Maturing a nanobody against a DUF2007 domain, one trial at a time

The surface this binder covers has two characters. One part is helical: Q10, D11, V14, V15, L17 and S18 of the target lie along one helix, and Y67 and R70 lie on another. The other part is a strand, A28 to A31, which runs into a loop holding D32 and K33. The helix and strand are mostly greasy, while the loop carries charge.

The target is a DUF2007 domain-containing protein from Spirochaetota, and the binder is a nanobody, a single antibody domain. Every structure and every binding outcome described here was computed, and none was measured. Residues are numbered sequentially along each chain as shown.

Target sequence: MKTIYSSAFQDDAVVLLSLLHSAGIEGAIMADKMHSMNPLFSFSSMGFDIIVPDEAEEDALALAKDYRERKIKNHP
Starting binder sequence: QVQLVESGGGLVQAGGSLRLSCAASRRLDSSYDMAWFRQAPGKEREFVAKIEGEDGSTTYGDSVKGRFTISRDKGKNTVYLQMDSLKPEDTAVYYCAALEQFRFDGPNIIRVYWGQGTQVTVSS

Folding the sequences together gives this model.
């Protein structure tokens, strides 16, 4: 399993995960234990990581890069 | 594996109301949060509402807060989205999501299951 994306926001991670699933990439979100138990301590450690199988890393990184670029464009 | 089927979408006039349903293929225990997302043509999928499995706490996206209400029946197989004061901007495919929580001593693992979506069209 490899981490290919990190976000401070669960909904952001869920959206990218949906794009990965649409491309046939199995992934999951790994959430920090402290973040899960007390969301007020969700900080610069990002809090939500997307993990994928090792063999999917290259394709997943490409999708994550494209997604991040679109978010930057749409969020001036 | 969890299968989710949305229903209740359709065409409605601005200012109107719709109630969406999401039926799960099996009973989902408190380790599942349930959520609604939506996607308008040419836009990214966006968060609408979530109800937590453990305590029933609800969270809403800013654009729908005060107009939409997420709820769950006692059997916990069905989740609803009551949509009031609908606007043309609410036009989208609405997706139900199940967020399965795996709790460990370290980080939690979250898996996401999606429905196929239901179309909501709000005409002016």
């Amino acid at each position: 399993m490899k981490t290919i994306y990190s976000s401070a926001f669960q909904d952001d991670a869920v959206v990218l995960l949906s794009l990965l699933h649409s491309a046939g990439i199995e992934g999951a979100i790994m959430a920090d234990k402290m973040h899960s138990m007390n969301p007020l301590f969700s900080f610069s450690s990002m809090g939500f990581d997307i993990i994928v199988p090792d063999e999917a890393e290259e394709d997943a990184l490409a999708l994550a890069k494209d997604y991040r670029e679109r978010k930057i464009k749409n969020h001036p | 594996q969890v299968q989710l089927v949305e229903s209740g979408g359709g065409l409605v006039q601005a200012g109107g109301s719709l109630r969406l349903s999401c039926a799960a293929s099996r009973r989902l225990d408190s380790s599942y949060d349930m959520a609604w997302f939506r996607q308008a043509p040419g836009k990214e999928r966006e968060f609408v509402a979530k109800i937590e499995g453990e305590d029933g706490s609800t969270t809403y996206g800013d654009s729908v807060k005060g107009r939409f209400t997420i709820s769950r029946d006692k059997g916990k197989n069905t989740v609803y989205l009551q949509m009031d004061s609908l606007k043309p901007e609410d036009t989208a495919v609405y997706y139900c999501a199940a967020l399965e929580q795996f709790r460990f001593d370290g980080p939690n693992i979250i898996r996401v299951y999606w429905g196929q979506g239901t179309q909501v069209t709000v005409s002016s």

In the starting model, the binder's framework covers the helices. Its F37, R45, F47 and W114 rest against the first helix, and its E44 pairs with the target's R70. From CDR2, K50 hydrogen-bonds to the target's Q10. CDR3 runs beside the strand: P107 and I109 touch M30, N108 and I110 pair backbone to backbone with A31 and I29, and V112 reaches V14 and L17. This design was the first current lead. Each trial altered the current lead, and a change was carried forward only if the prediction improved.

Trial 1 made the change I110Q in CDR3. Binding after I110Q was predicted to be far weaker, so the lead stayed as it was. I110 had paired with the backbone of the target's I29 and rested on its side chain. With Q110, the model found no placement it could trust. A likely reason is that glutamine is polar, while the surface it faces is greasy.

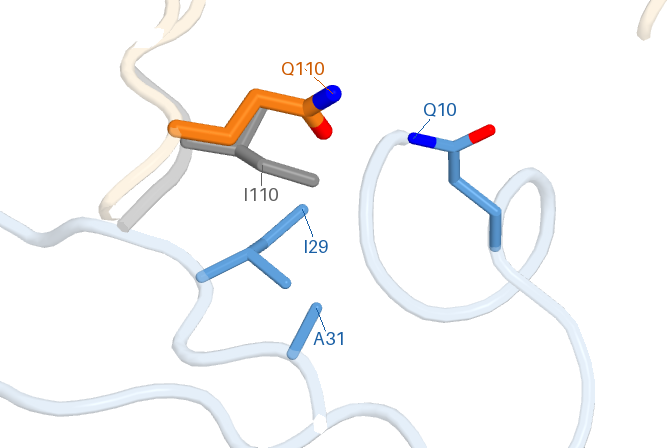
Close-up of I110Q laid onto the earlier pose, with the old side chain gray, the new one orange and the target's Q10, I29 and A31 blue. Dashes in these pictures mark polar contacts in a single prediction; the description keeps to bonds found in a majority of the models.

Trial 2 combined I109W, I110L and R111G, three neighbors in CDR3. The joint substitution was predicted to reduce affinity for the target greatly, and the lead was kept. Before, I109 touched the target's M30, I110 held I29, and R111 only grazed A28. Afterwards no dependable pose emerged. Since the three changes came together, the loss cannot be pinned on any one of them.

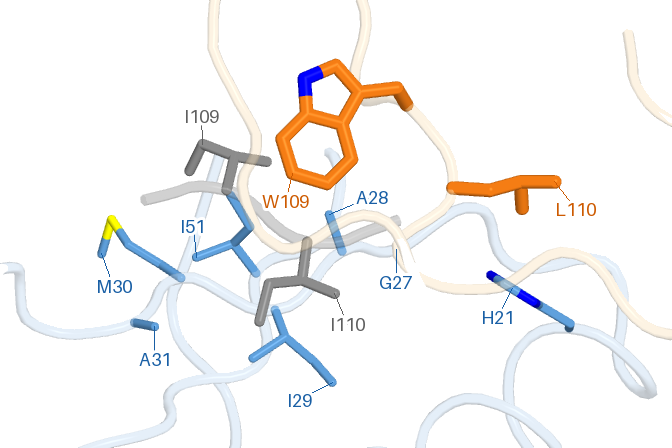
Close-up of I110L and I109W laid onto the earlier pose, with the target's H21, G27, A28, I29, M30, A31 and I51.

Trial 3 made the change L99N, near the start of CDR3. Binding of this binder to the target, given L99N, was predicted to drop sharply, and the change was not kept. L99 had made only slight contact with the target's Q10 and V14, yet the model lost its grip on the complex once asparagine took its place. Swapping a greasy side chain for a polar one beside V14 may be part of the cause, though so light a contact does not fully account for so large a loss.

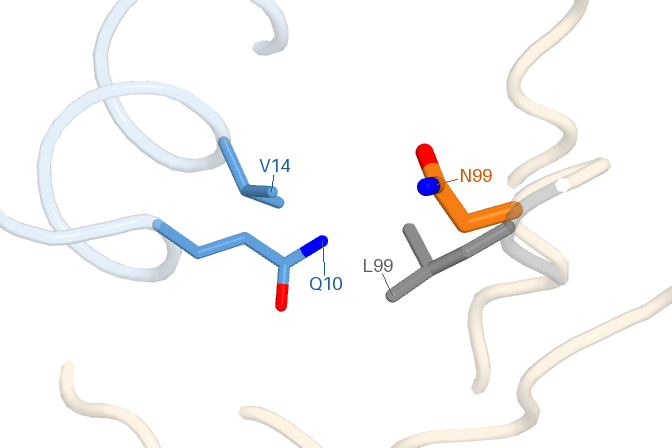
Close-up of L99N laid onto the earlier pose, with the target's Q10 and V14.

Trial 4 combined P107L, N108D and I110A in CDR3. Together they left the predicted hold of the binder on the target far looser than the current lead's, and none was carried forward. The old residues had covered M30, paired with A31, and both paired with and covered I29. The new ones gave no pose worth reading. Alanine at 110 offers much less greasy surface than isoleucine, which may have contributed, but the trial does not separate the three.

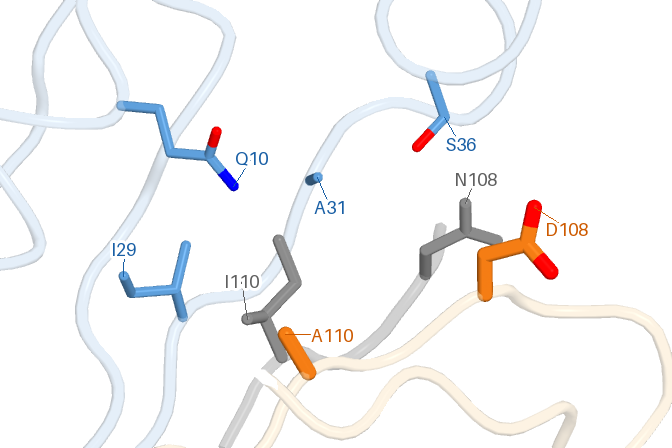
Close-up of I110A and N108D laid onto the earlier pose, with the target's Q10, I29, A31 and S36.

Trial 5 made the change I109L in CDR3. Binding after I109L was predicted to be about the same, so the lead did not change. I109 had rested on the target's M30, whereas L109 rested on A28, a little further along the strand. Leucine and isoleucine are similar in size and equally greasy, which probably explains why one contact could stand in for the other.

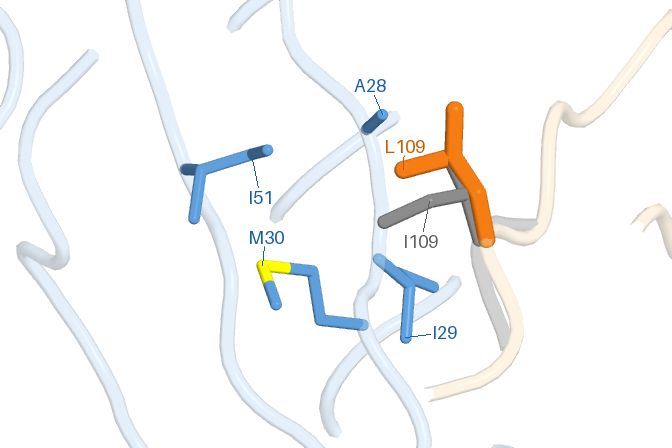
Close-up of I109L, with the target's A28, I29, M30 and I51.

Trial 6 combined F104L, G106E and I110E in CDR3. The joint substitution was predicted to reduce affinity for the target severely, and the lead stayed. F104 had no lasting contact with the target, G106 brushed K33, and I110 sat on I29. The new set produced no reliable arrangement. A negative charge at 110, against a greasy strand, is a plausible culprit, but the trial cannot prove it.

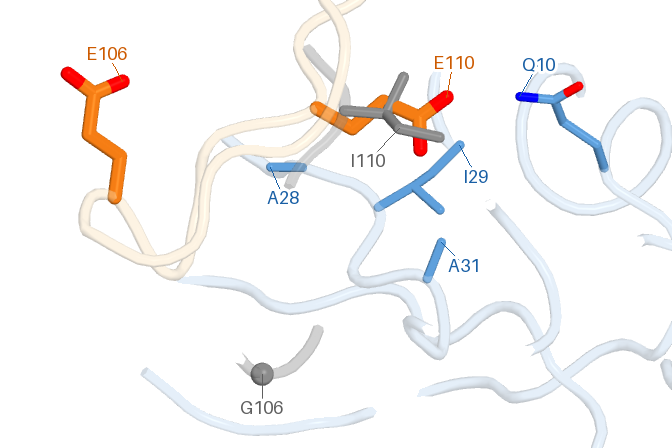
Close-up of I110E and G106E laid onto the earlier pose, with the target's Q10, A28, I29 and A31.

Trial 7 made the change F104L by itself. Binding of this binder to the target, given F104L, was predicted to stay about level, and the lead was unchanged. Neither the phenylalanine nor the leucine kept a steady contact with the target, which fits the flat result. Nearby, the backbone of the binder's G106 gained a hydrogen bond to the target's K33, with no clear benefit.

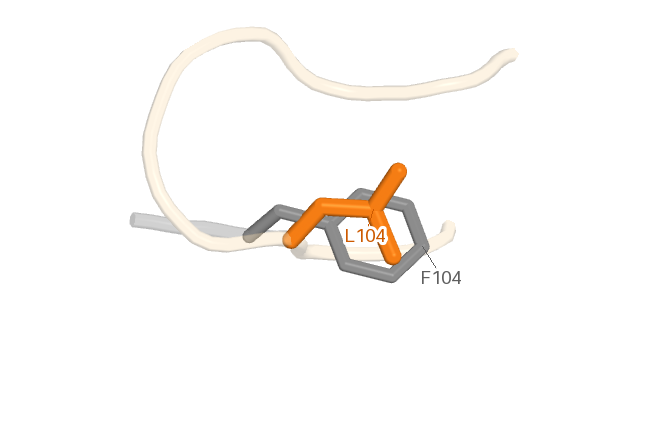
Close-up of F104L, where no target residue lies close enough to be drawn.

Trial 8 made the change D105L in CDR3. D105L left the predicted hold of the binder on the target far looser than the running best, and the lead was retained. D105 had sat at the edge of the target's K33, and with L105 the model could no longer place the binder with confidence. The change removes a negative charge near a positive lysine, which may explain some of the loss.

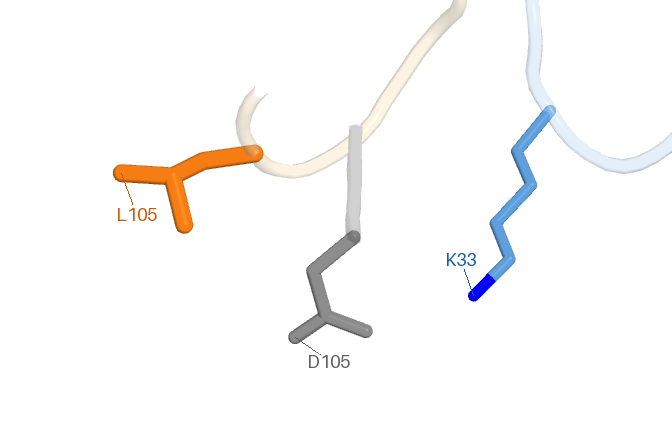
Close-up of D105L laid onto the earlier pose, with the target's K33.

Trial 9 combined K50H in CDR2 with I109T and V112I in CDR3. Binding after this set was predicted to be far weaker, so all three were dropped. K50 had hydrogen-bonded to the target's Q10, I109 had covered M30, and V112 had rested on V14 and L17. None of these contacts could be read with confidence afterwards, and the trial does not show which change did the harm.

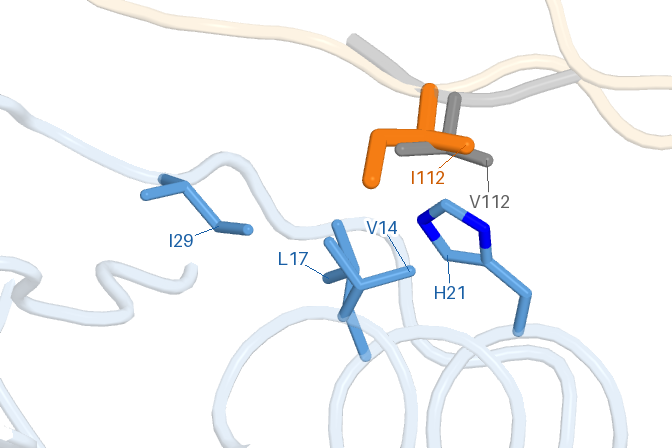
Close-up of V112I, with the target's V14, L17, H21 and I29.

Trial 10 made the change I109P in CDR3. The I109P substitution was predicted to reduce affinity for the target strongly, and the lead stayed in place. I109 had rested on the target's M30, but with P109 no trustworthy pose was found. Proline is rigid, and it may disturb a stretch of CDR3 whose neighbors pair with the target through their backbones.

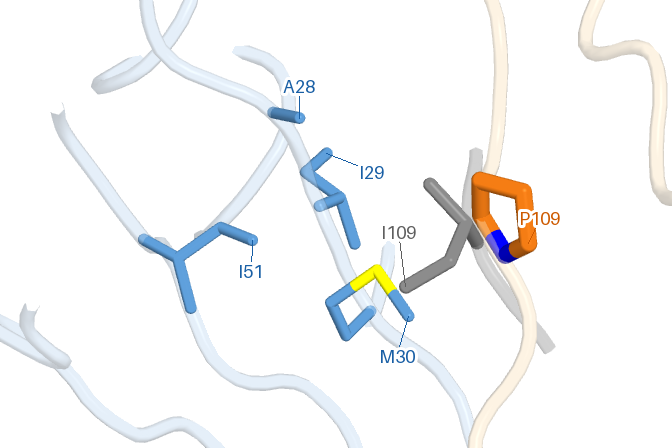
Close-up of I109P, with the target's A28, I29, M30 and I51.

Trial 11 combined K50R in CDR2 with G106N and N108D in CDR3. Binding of this binder to the target, given the three changes, was predicted to rise, and all three were carried into a new lead. The side chain of N106 hydrogen-bonded to the target's D32 and to the backbone of K33. D108 kept the backbone pairing with A31 and added a salt bridge to K33. The binder's I110 also came to rest on A31. In exchange, R50 only skimmed Q10, and F37 let go of D11. Polar and negative side chains facing a charged loop are a sensible match, though the credit belongs to the set.

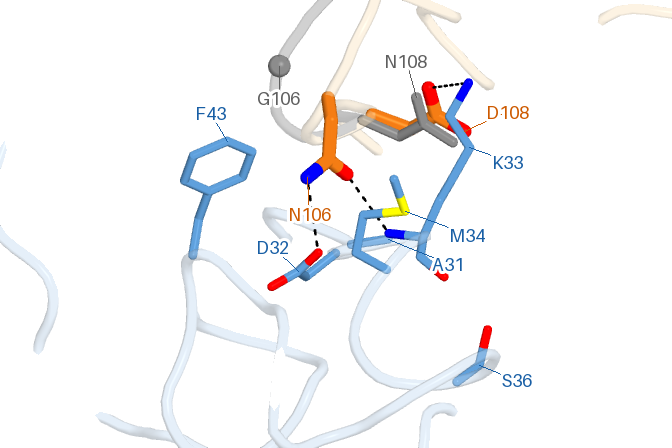
Close-up of N108D and G106N, with the target's A31, D32, K33, M34, S36 and F43.

Trial 12 made the change P107H in CDR3. P107H left the predicted hold of the binder on the target tighter than before, and it was carried forward. H107 still covered the target's M30, as the proline had, and added a hydrogen bond to D32. N106, however, lost its contacts with D32 and K33. Histidine's ability to hydrogen-bond may have helped, but with one set of polar contacts traded for another, the contacts do not fully explain the gain.

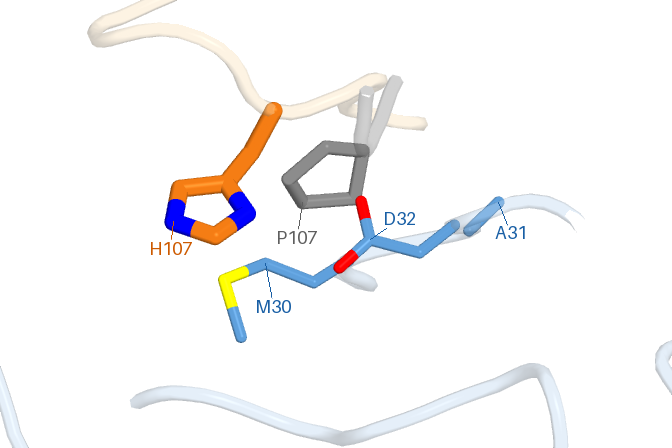
Close-up of P107H, with the target's M30, A31 and D32.

Trial 13 made the change D108G in CDR3. Binding after D108G was predicted to be far weaker, and the lead kept its aspartate. In the current lead, D108's remaining contact was the backbone pairing with the target's A31, and G108 preserved it. The contacts therefore do not explain the fall. Glycine has no side chain and is unusually flexible, so it may leave this part of the loop less well held.

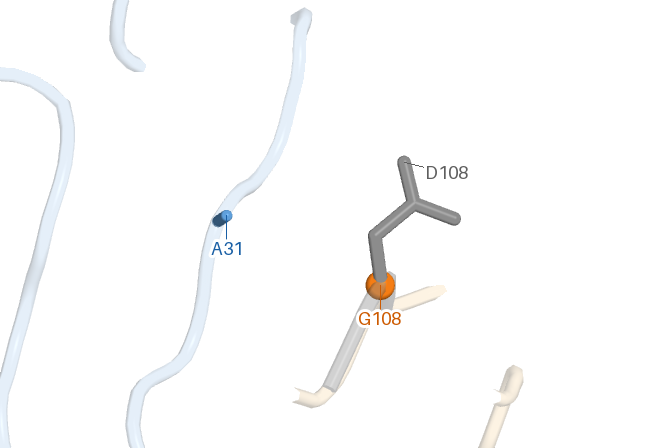
Close-up of D108G, with the target's A31.

Trial 14 made the change D108F at the same position. The D108F substitution was predicted to be roughly neutral with respect to affinity for the target, so the lead stood. F108 kept the backbone pairing with A31, its backbone gained a hydrogen bond to D32, and it lay against A31 and H35. The new greasy and aromatic contact probably made up for the lost charge.

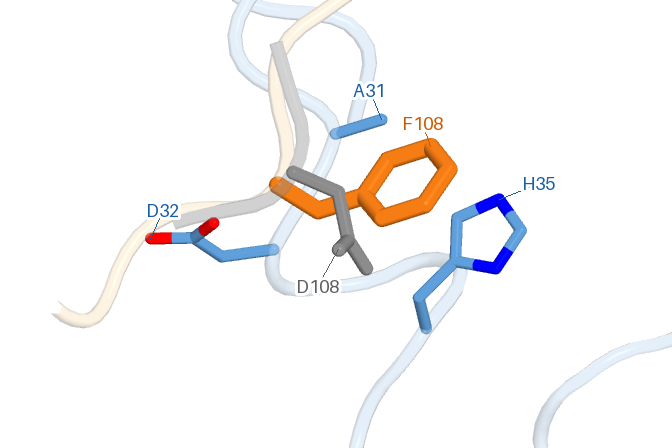
Close-up of D108F, with the target's A31, D32 and H35.

Trial 15 combined R50Y in CDR2 with I109L and I110L in CDR3. Binding of this binder to the target, given all three, was predicted to drop steeply, and none was kept. R50 had barely reached Q10, I109 had covered M30, and I110 had touched Q10, I29 and A31 while pairing with I29. No confident placement remained, and the trial alone cannot say which change was responsible.

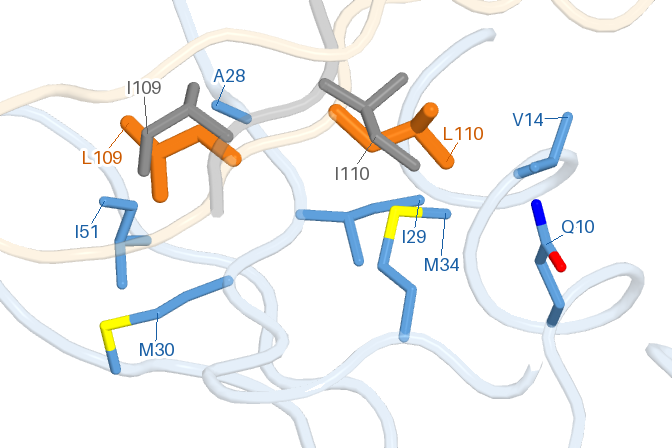
Close-up of I110L and I109L, with the target's Q10, V14, A28, I29, M30, M34 and I51.

Trial 16 made the change I110L by itself. I110L left the predicted hold of the binder on the target looser than the running best, and isoleucine was retained. L110 still paired with I29 and touched Q10 and I29, but it lost A31, and the binder's V112 lost L17. Leucine is as greasy as isoleucine but shaped differently, and that difference in shape may account for the poorer fit.

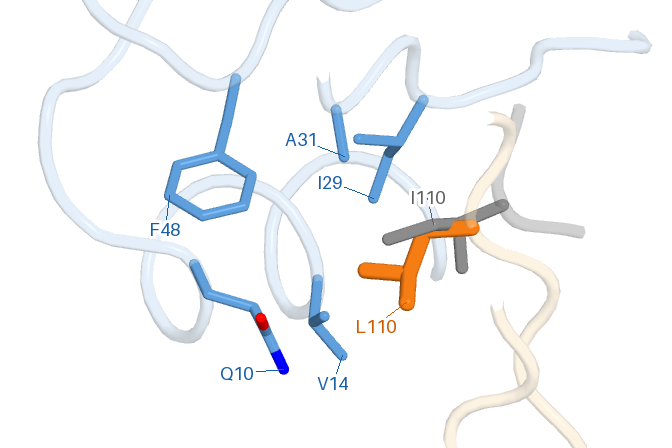
Close-up of I110L, with the target's Q10, V14, I29, A31 and F48.

Trial 17 made the change H107R in CDR3. Binding after H107R was predicted to be weaker, so histidine stayed. R107 still covered the target's M30 but lacked the hydrogen bond to D32 that H107 had made. Arginine's positive charge might have been expected to suit D32, yet the model showed no such contact, and the missing bond is the likeliest reason for the loss.

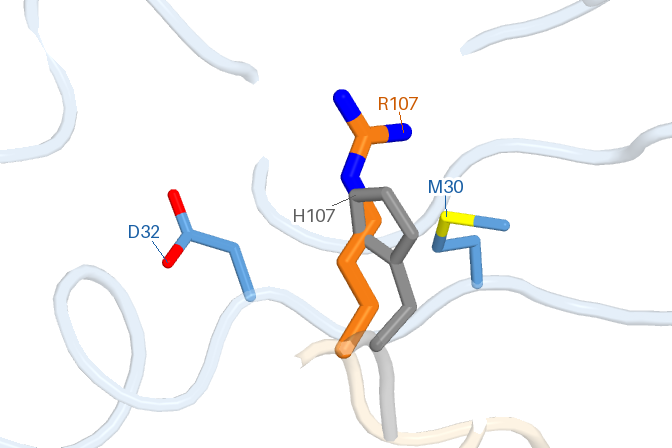
Close-up of H107R, with the target's M30 and D32.

Trial 18 made the change I110V in CDR3. The I110V substitution was predicted to reduce affinity for the target greatly, and it was not kept. V110 held on to the backbone pairing with I29 and still rested on that residue, but it no longer reached Q10 or A31. Valine is smaller than isoleucine, which fits the lost contacts.

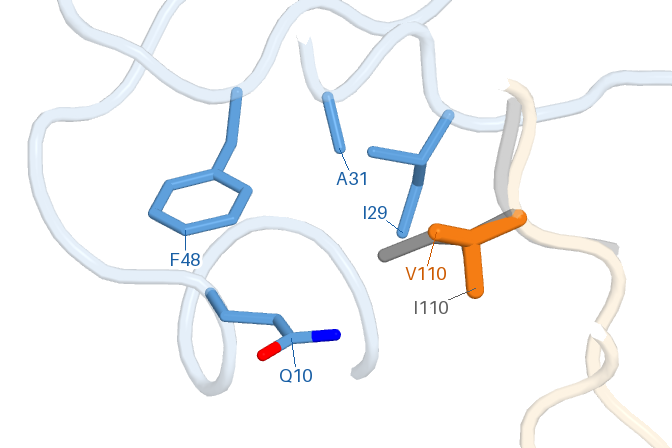
Close-up of I110V, with the target's Q10, I29, A31 and F48.

Trial 19 made the change R50K in CDR2, restoring the residue of the starting design. Binding of this binder to the target, given R50K, was predicted to rise, and lysine was carried forward. R50 had only skimmed the target's Q10, while K50 hydrogen-bonded to it. Both side chains are positively charged, so the regained hydrogen bond is a likelier reason than charge.

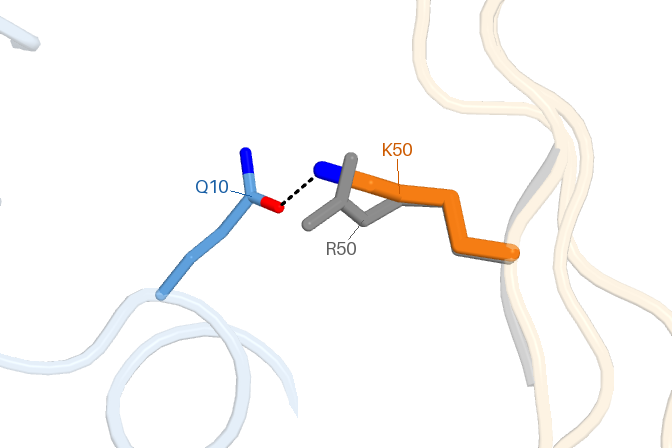
Close-up of R50K, with the target's Q10.

The design that came out of trial 19 is the overall best. It differs from the start by G106N, P107H and N108D, and its predicted binding is far stronger. Its modelled interface is confident, although the polar contacts to D32 and K33 seen in some earlier poses are not among its steady ones.

Final binder sequence: QVQLVESGGGLVQAGGSLRLSCAASRRLDSSYDMAWFRQAPGKEREFVAKIEGEDGSTTYGDSVKGRFTISRDKGKNTVYLQMDSLKPEDTAVYYCAALEQFRFDNHDIIRVYWGQGTQVTVSS

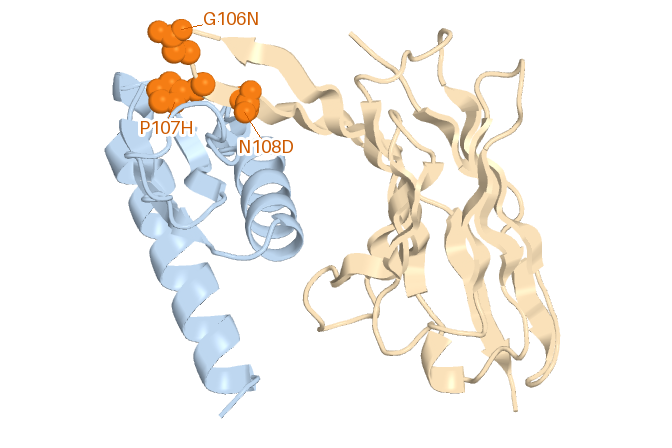
The whole final complex, with the target pale blue, the binder pale orange and the side chains that differ from the start shown as orange spheres.

What does this target want from a binder? The predictions favor a greasy CDR3 edge along the strand, and they are strictest at position 110. Isoleucine there pairs with I29 and covers I29 and A31. Leucine alone was worse, valine and glutamine alone were far worse, and alanine and glutamate appeared only in sets that failed. Position 109 is easier to please: isoleucine and leucine scored alike when tested singly, but proline should be avoided. Tryptophan and threonine failed there only in company, so they remain unsettled.

Near the charged loop, the predictions favor histidine at 107 over proline or arginine. At 108, aspartate or phenylalanine will serve, but glycine will not. Asparagine at 106 arrived with a successful set and was never tested alone, so its own share is unknown. D105 and L99 are best left alone, even though they touch the target only lightly. Position 104, by contrast, accepted leucine without clear cost.

Over the first helix, lysine at 50 is preferred to arginine, apparently for its hydrogen bond to Q10. V112 covers V14 and L17, and its only replacement, isoleucine, came in a failed set. The framework residues F37, E44, R45, F47 and W114 were never varied. Their contacts with the helices make them sensible to keep, but their importance was not tested.